Q: What is the target?

A: It is the N-terminal domain of MtaB, a Bacillus subtilis tRNA methylthiotransferase. The site spans helices, loops and strand residues.

Q: Here is the target sequence: ATVAFHTLGCKVNHYETEAIWQLFKEAGYERRDFEQTADVYVINTCTVTNTGDKKSRQVIRRAIRQNPDGVICVTGCYAQTSPAEIMAIPGVDIVVGTQDREKMLGYIDQYRE

And the starting antibody Fv: VH: QVQLVQSGAEVKKPGSSVKVSCKASGGTLRGLGISWVRQAPGQGLEWMGRINLLTGITNYAQKFQGRVTITADKSTSTAYMELSSLRSEDTAVYYCARGSDDYRRLSNLGGMAVWGQGTAVTVSS VL: DIQMTQSPSSLSASVGDRVTITCRASQSVEDYLSWYQQKPGKAPKLLIYAASRLHSGVPSRFSGSGSGTDFTLTITSLQPEDFATYYCQQGEKLPATFGQGTKVEIK

A model of the two together, with the target as the first chain:
């Protein structure tokens, strides 16, 4: 299976994205650039205080265009503090907070099954 | 070929609660949300809330916040909607609905392709 | 909440007519707009999703167009089974909201 990552926000979030990549790598995923077709798209976001964050929505729509059947997973600070608001964004399939990141692969497996 | 089968009609007194069930069969529930929509007699459709069956995350319309609770039981593929402090204006047909299995985009874009048959709830003294 | 306003509230038309129903959102909903058909005593049926995409099994005489705030459902050759009430619904922001409905009566 293939996975692509997009990180919104600061350099700390980029390090967190690489840690998440290691979980996928250990599970046998091949990494793709976000502009490529992938089975899973993981979007790591810094906290913003409102629903409808324009940048997050734009990134989600880009992923949908790359693979309409792909799984869109959002994680990061926004997912931890405001999971219901993130889940409300059109196109989001899975929301996983920073403390539950190890559950992400399990949710993806159930979703893709 | 997913089907949604709802519990039967109910007659309730003001101030009580109702819990409507919605059982999914004939397909997968993974990653698909169940929405609840009601329709008062002679009125249009009103979205109440939804639950993601995978993560358990819920979203509620503000109008119902504090009175509605949406839950799910993965082991039985059943979602529930409970509405408390019933009033006569809560008399309506209550539907559960979800997106299609054909494309994830349809599931995620709010198009509700599969609907239950509806549960009539009458609130009268 | 995003208000969805349909026009007209009702209409009468003959078999074979072209029927157009419009839906206006109080703010942009991009293309997160669905159309439903509902017959008395029945659950709604999805016709169109993503503003213009025809749901599986829906006759091709139904079509949707628009984006942003203004949307149109068109029935190009009205059939007797098309007597129903039609609803638009936005999914851009929660709560999902429906238009008030358009009742189509066949003469």
């Amino acid at each position: 299976a293939t996975v692509a990552f997009h990180t919104l926000g600061c350099k700390v979030n980029h390090y967190e994205t690489e840690a998440i990549w290691q979980l996928f790598k250990e599970a046998g995923y091949e990494r793709r650039d976000f502009e490529q077709t992938a089975d899973v798209y993981v979007i790591n976001t810094c906290t913003v205080t409102n629903t409808g964050d324009k940048k997050s929505r734009q990134v989600i729509r880009r992923a949908i265009r790359q693979n309409p059947d792909g799984v869109i997973c959002v994680t990061g600070c926004y997912a931890q503090t405001s999971p219901a608001e993130i889940m409300a964004i059109p196109g989001v399939d899975i929301v996983v907070g920073t403390q539950d990141r190890e559950k992400m692969l399990g949710y993806i497996d159930q979703y893709r099954e | 070929q997913v089907q949604l089968v709802q519990s039967g009609a109910e007659v309730k007194k003001p101030g009580s609660s109702v819990k409507v069930s919605c059982k999914a069969s004939g397909g997968t529930l993974r990653g698909l949300g169940i929405s609840w929509v009601r329709q008062a007699p002679g009125q249009g459709l009103e979205w109440m809330g939804r639950i993601n069956l995978l993560t358990g995350i819920t979203n509620y319309a503000q109008k119902f916040q504090g009175r509605v609770t949406i839950t799910a039981d993965k082991s039985t593929s059943t979602a529930y909607m409970e509405l408390s402090s019933l009033r006569s204006e809560d008399t309506a047909v209550y539907y559960c609905a979800r997106g299609s299995d054909d494309y994830r985009r349809l599931s995620n874009l709010g198009g509700m392709a599969v609907w239950g048959q509806g549960t009539a709830v009458t609130v009268s003294s | 909440d995003i208000q969805m306003t349909q026009s007209p509230s009702s209409l009468s038309a003959s078999v074979g007519d072209r029927v157009t129903i419009t839906c206006r959102a109080s703010q942009s909903v991009e293309d997160y707009l669905s159309w439903y058909q509902q017959k008395p005593g029945k659950a709604p049926k999805l016709l169109i999703y993503a503003a213009s995409r025809l749901h599986s099994g829906v006759p091709s005489r139904f079509s949707g167009s628009g984006s942003g705030t203004d949307f149109t459902l068109t029935i190009t050759s009205l059939q007797p089974e098309d007597f129903a009430t039609y609803y638009c619904q936005q999914g851009e922001k929660l709560p999902a909201t429906f238009g008030q409905g358009t009742k189509v009566e066949i003469k």

How should I read the results?

A: All structures and binding effects are computed and would need experimental confirmation. Binder residues carry HC (heavy chain) or LC (light chain); the others belong to the target. Numbering is sequential along each chain. The parent is the best design so far.

Q: Should I worry that HC R104→E with LC D31→Y might wreck binding?

A: Yes, binding is predicted to worsen. In CDR-H3, HC R104 rests against D69 and Y111, whereas glutamate finds no stable partner, perhaps repelled by D69. HC N52 also loses its hydrogen bond to the D93 backbone. LC position 31 makes no lasting contact either way.

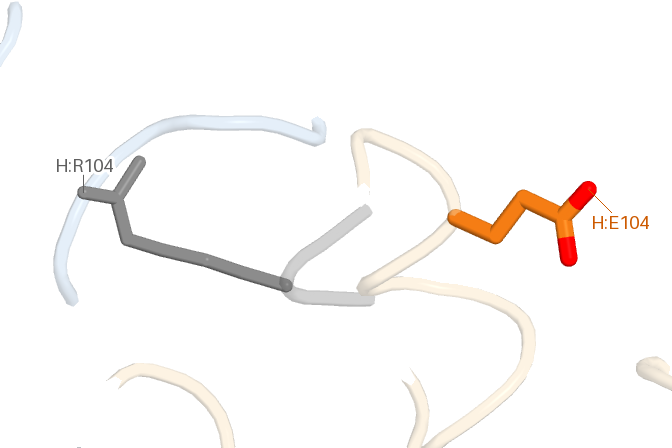
HC R104→E is overlaid with the old side chain gray and the new orange; target residues, blue in other close-ups, are too distant to appear. Here and below, any dashes link polar atoms that lie close in one sampled model; a bond that most other predictions lack is treated as absent in the text.

Q: What would you expect from HC L109→M with LC E92→Y?

A: Probably stronger predicted binding, making this the parent. In CDR-L3, tyrosine trades a salt bridge with R57 for packing against it and a hydrogen bond from its own backbone. HC position 109 shifts from grazing P90 to grazing R61. The ring may suit arginine's flat surface, but neither substitution is isolated.

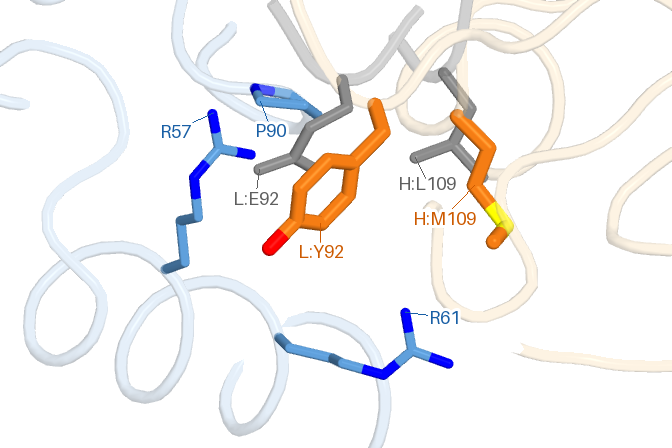
LC E92→Y and HC L109→M appear with target R57, R61 and P90.

Q: I need a binder at least as good as the parent. Does HC G31→W with HC R104→T clear that bar?

A: No, it is predicted to fall far short. Threonine gives up the packing against D69 and Y111, and the bulky CDR-H1 tryptophan finds no hold where glycine brushed Y111. New hydrogen bonds from HC R105 to the P68 and G70 backbones apparently cannot compensate.

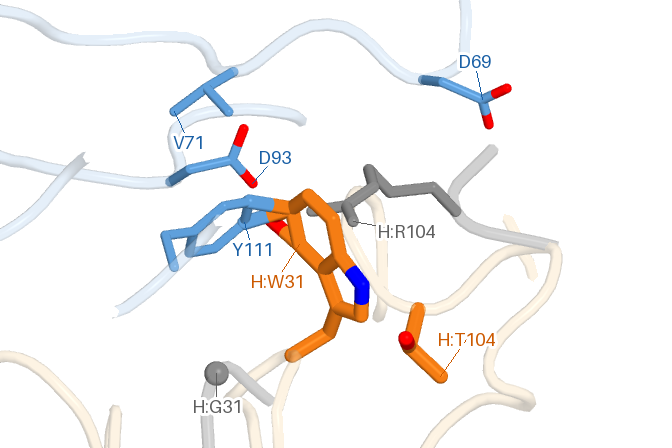
HC R104→T and HC G31→W are overlaid near target D69, D93 and Y111.

Q: Is there a risk that HC T55→Q with HC N108→H ruins binding?

A: No, the prediction is a large enhancement, and both carry forward. In CDR-H2, glutamine keeps threonine's Y107 contact, adds I94 and hydrogen-bonds to the V95 backbone. Histidine only skims G91 and V92, losing asparagine's I64 and G91 packing and backbone bond to G91. Glutamine's longer reach is the likelier explanation, though unproven.

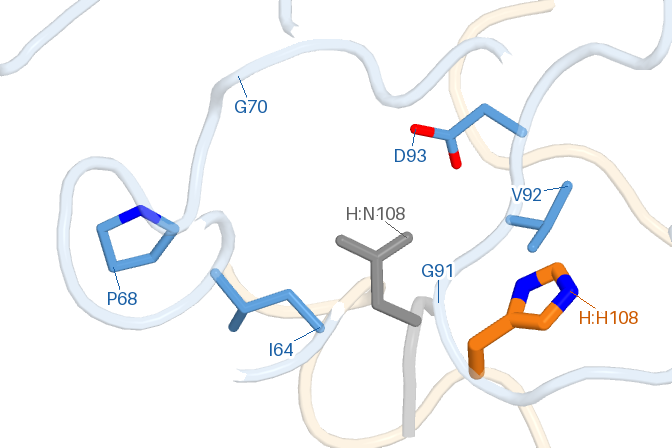
HC N108→H is shown with target I64, G91, V92 and D93.

Q: What, if anything, would HC I57→S with LC Y32→F do?

A: It is expected to weaken binding greatly. HC I57 in CDR-H2 covers P83, A84 and M87, a nonpolar patch that small, polar serine hardly reaches. Phenylalanine preserves the CDR-L1 contact with P90. Elsewhere, HC R104 loses its bonds to D93 and Y111, and LC Y92 its bond to R57.

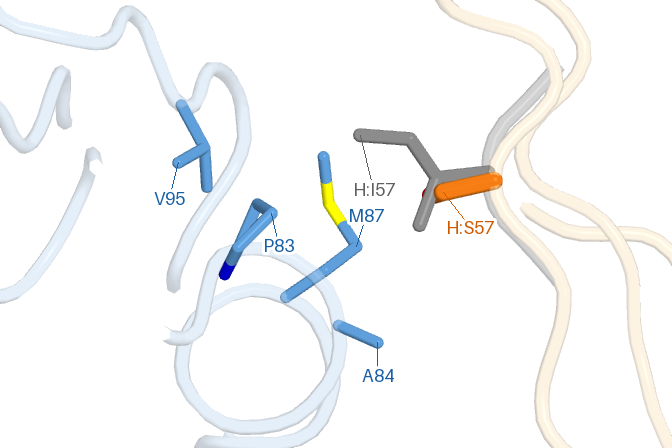
HC I57→S appears beside target P83, A84, M87 and V95.

Q: Is HC R104→S with LC K93→S at least as good as the parent?

A: Yes, it roughly matches it in the predictions, though the parent stays. Serine forfeits the D93 salt bridge and Y111 contacts of HC R104, while LC position 93 remains marginal beside R57. HC R30 gains a bond to the D69 backbone, but the contacts do not fully explain this tolerance.

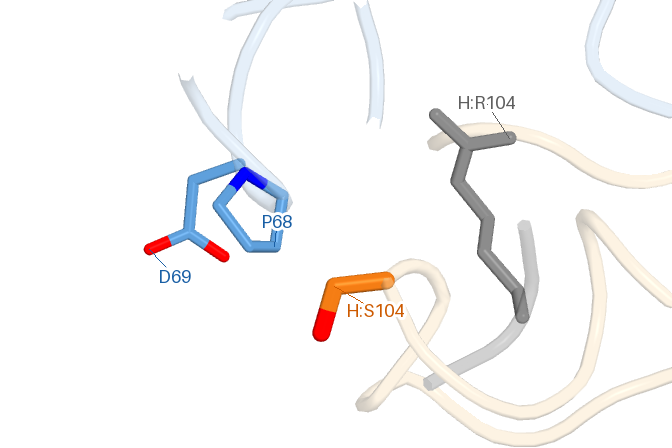
HC R104→S is overlaid near target P68 and D69.

Q: Should I fear for binding with HC Q55→K and LC G91→W?

A: Yes, it is predicted to worsen sharply. Lysine retains the V95 bond and Y107 contact but leaves I94. The CDR-L3 tryptophan, like glycine, merely brushes P90. HC H108 gains a bond to D93, while HC R104 loses its bonds to D93 and Y111.

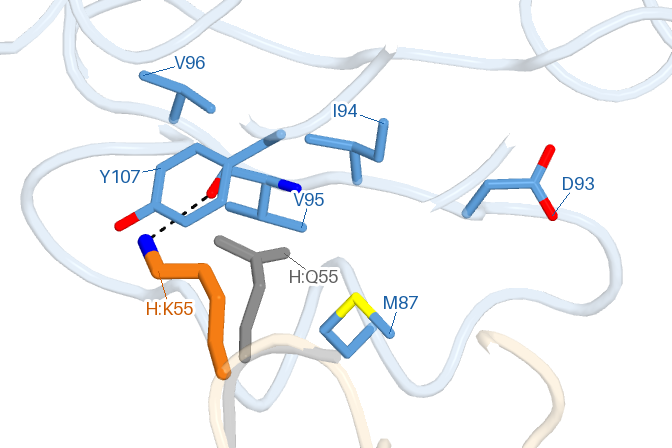
HC Q55→K is shown with target I94, V95 and Y107.

Q: How would HC Q55→L with HC R104→F affect binding strength?

A: The computed effect is a severe weakening. Leucine still lies against I94 and Y107, and phenylalanine against Y111. Neither side chain can make polar bonds, however, so the V95 and Y111 hydrogen bonds and the D93 salt bridge disappear.

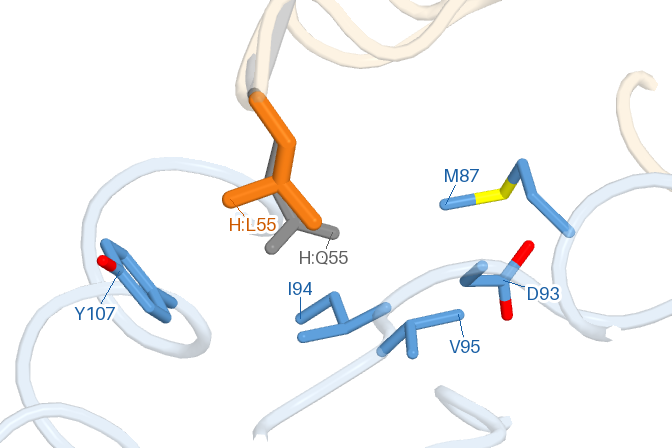
HC Q55→L appears with target I94, V95 and Y107.

Q: Does HC G31→S with HC H108→K meet the parent's standard?

A: Yes, it is predicted to surpass it, and becomes the parent. Where histidine made glancing contact, the CDR-H3 lysine lies along I64, I72 and G91, hydrogen-bonds to the G70 backbone and pairs backbones with G91. It also takes over the D93 salt bridge from HC R104. A long chain with a charged tip seems well suited here, although HC S31, which only grazes Y111, may contribute.

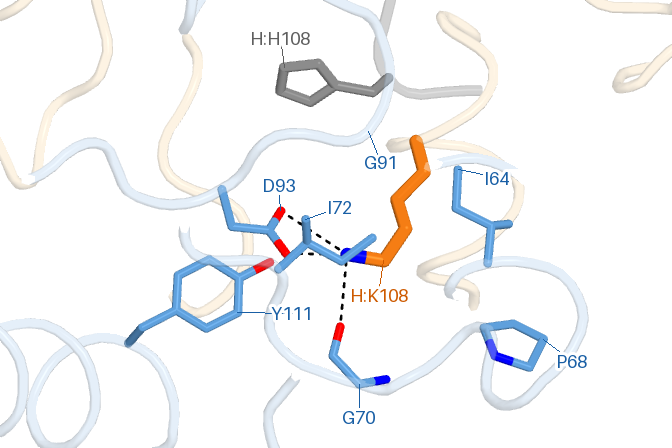
HC H108→K is shown among target I64, G70, I72, G91 and D93.

Q: I worry that HC I57→K with HC T58→V might spoil binding. Should I?

A: Yes, predicted binding is far worse. No reliable pose emerges, so the new contacts are unknown. In the parent, HC T58 scarcely meets A84, while HC I57 covers the nonpolar patch, where a charge is plausibly unwelcome.

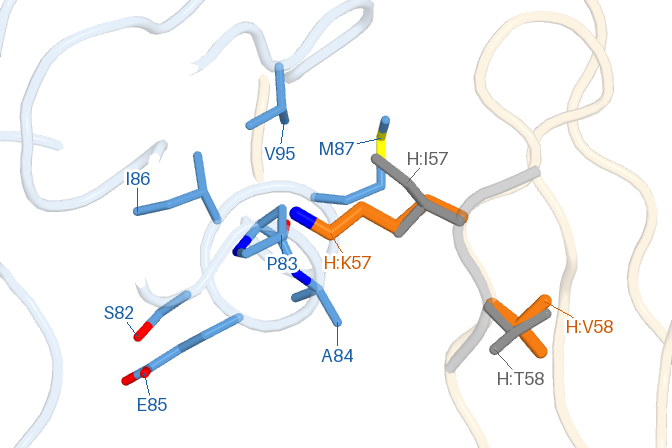
HC I57→K and HC T58→V are laid onto the parent's pose near target P83, A84 and M87.

Q: What do you expect of HC R50→K with HC R105→M?

A: Much weaker binding is predicted. Lysine in CDR-H2 loses arginine's hydrogen bond to the M87 backbone, and methionine in CDR-H3 loses the contact with P68. Arginine's reach may matter at either position.

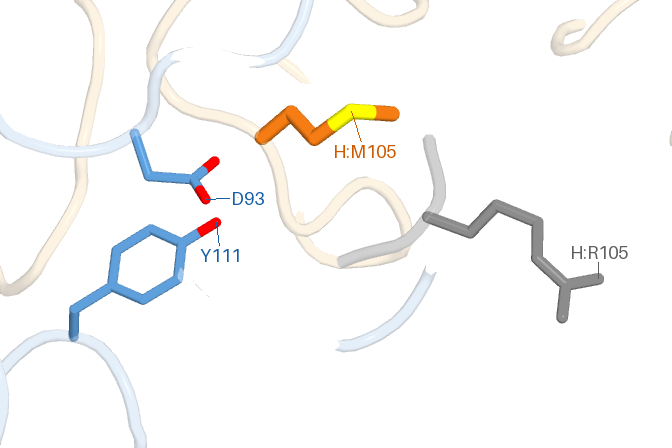
HC R105→M is overlaid near target D93 and Y111.

Q: Can HC Q55→L with LC Y92→F at least equal the parent?

A: No, its modelled binding falls far below, and its pose is too uncertain to read. Leucine lacks the amide that suits the V95 backbone, and phenylalanine removes the hydroxyl from the ring beside R57. Either could contribute.

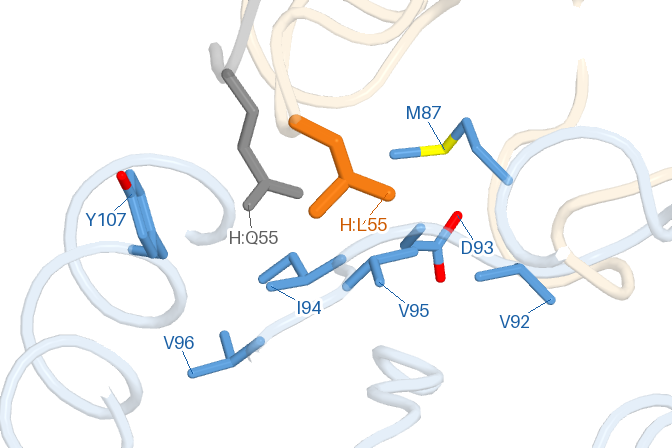
HC Q55→L is laid onto the parent's pose beside target I94, V95 and Y107.

Q: Should HC Q55→L with HC K108→L concern me?

A: Yes, binding is expected to drop steeply. HC L55 keeps I94 and Y107 but lacks the V95 bond. HC L108 retains only G91 packing, and HC I57 slips off P83. Nonpolar bulk seems a poor replacement for these polar-tipped side chains.

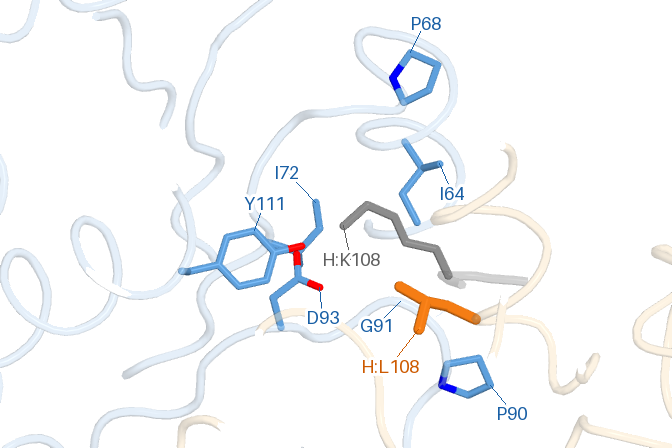
HC K108→L appears with target I64, I72, G91 and D93.

Q: What would HC T28→I with LC E30→K do to affinity?

A: Probably weaken it greatly, by prediction, with no dependable pose. In the parent, HC T28 in CDR-H1 only skims E113, while LC E30 in CDR-L1 forms a salt bridge with R61. Reversing that charge may turn attraction into repulsion.

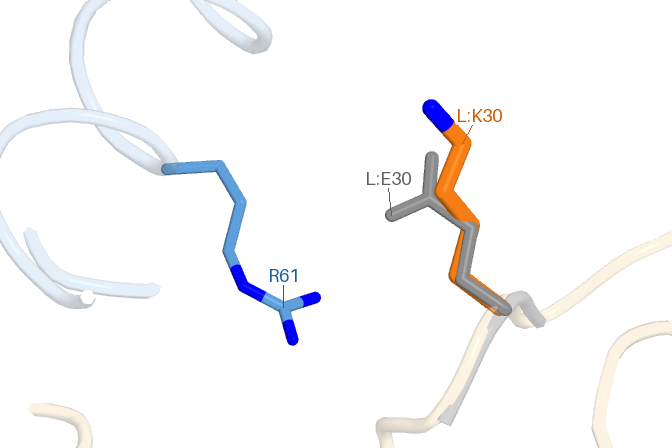
LC E30→K is laid onto the parent's pose beside target R61.

Q: Does HC L54→E with LC G91→Y clear the parent's bar?

A: No, it is predicted to fall short. HC L54 in CDR-H2 nestles against I94, Y107 and Q110, while glutamate hardly reaches Y107 and Q110, perhaps because burying its charge is costly. Tyrosine adds nothing evident to glycine's faint P90 contact.

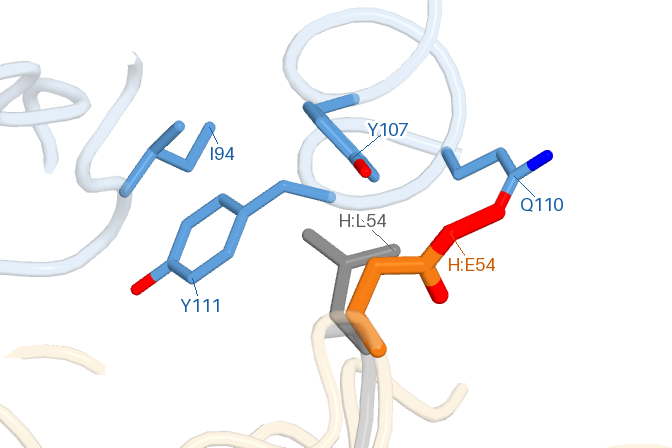
HC L54→E is shown with target I94, Y107, Q110 and Y111.

Q: Which design is best overall?

A: The one carrying HC G31→S, HC T55→Q, HC N108→K, HC L109→M and LC E92→Y. It is predicted to bind far better than the start, with a confidently modelled interface.

Its sequence is: VH: QVQLVQSGAEVKKPGSSVKVSCKASGGTLRSLGISWVRQAPGQGLEWMGRINLLQGITNYAQKFQGRVTITADKSTSTAYMELSSLRSEDTAVYYCARGSDDYRRLSKMGGMAVWGQGTAVTVSS VL: DIQMTQSPSSLSASVGDRVTITCRASQSVEDYLSWYQQKPGKAPKLLIYAASRLHSGVPSRFSGSGSGTDFTLTITSLQPEDFATYYCQQGYKLPATFGQGTKVEIK

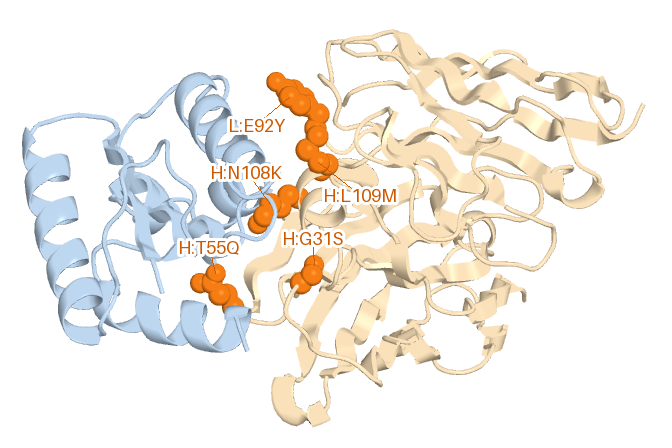
The final complex shows the target pale blue, the binder pale orange and the substituted side chains as orange spheres.

Q: What does this target want from a binder?

A: The predictions favor long side chains that combine packing with polar bonds: HC Q55 at I94, V95 and Y107, and HC K108 at I64, I72 and D93. They favor nonpolar HC L54 by I94 and HC I57 by M87, aromatic LC Y92 against R57, acidic LC E30 facing R61, and arginine at HC positions 50 and 105.

They disfavor leucine or lysine at HC position 55, polar or charged replacements at HC positions 54 and 57, charge reversal near R61, and large rings replacing HC G31 or LC G91. HC R104 is ambiguous, since a design with serine there holds level. All substitutions come in pairs, so each preference remains an inference.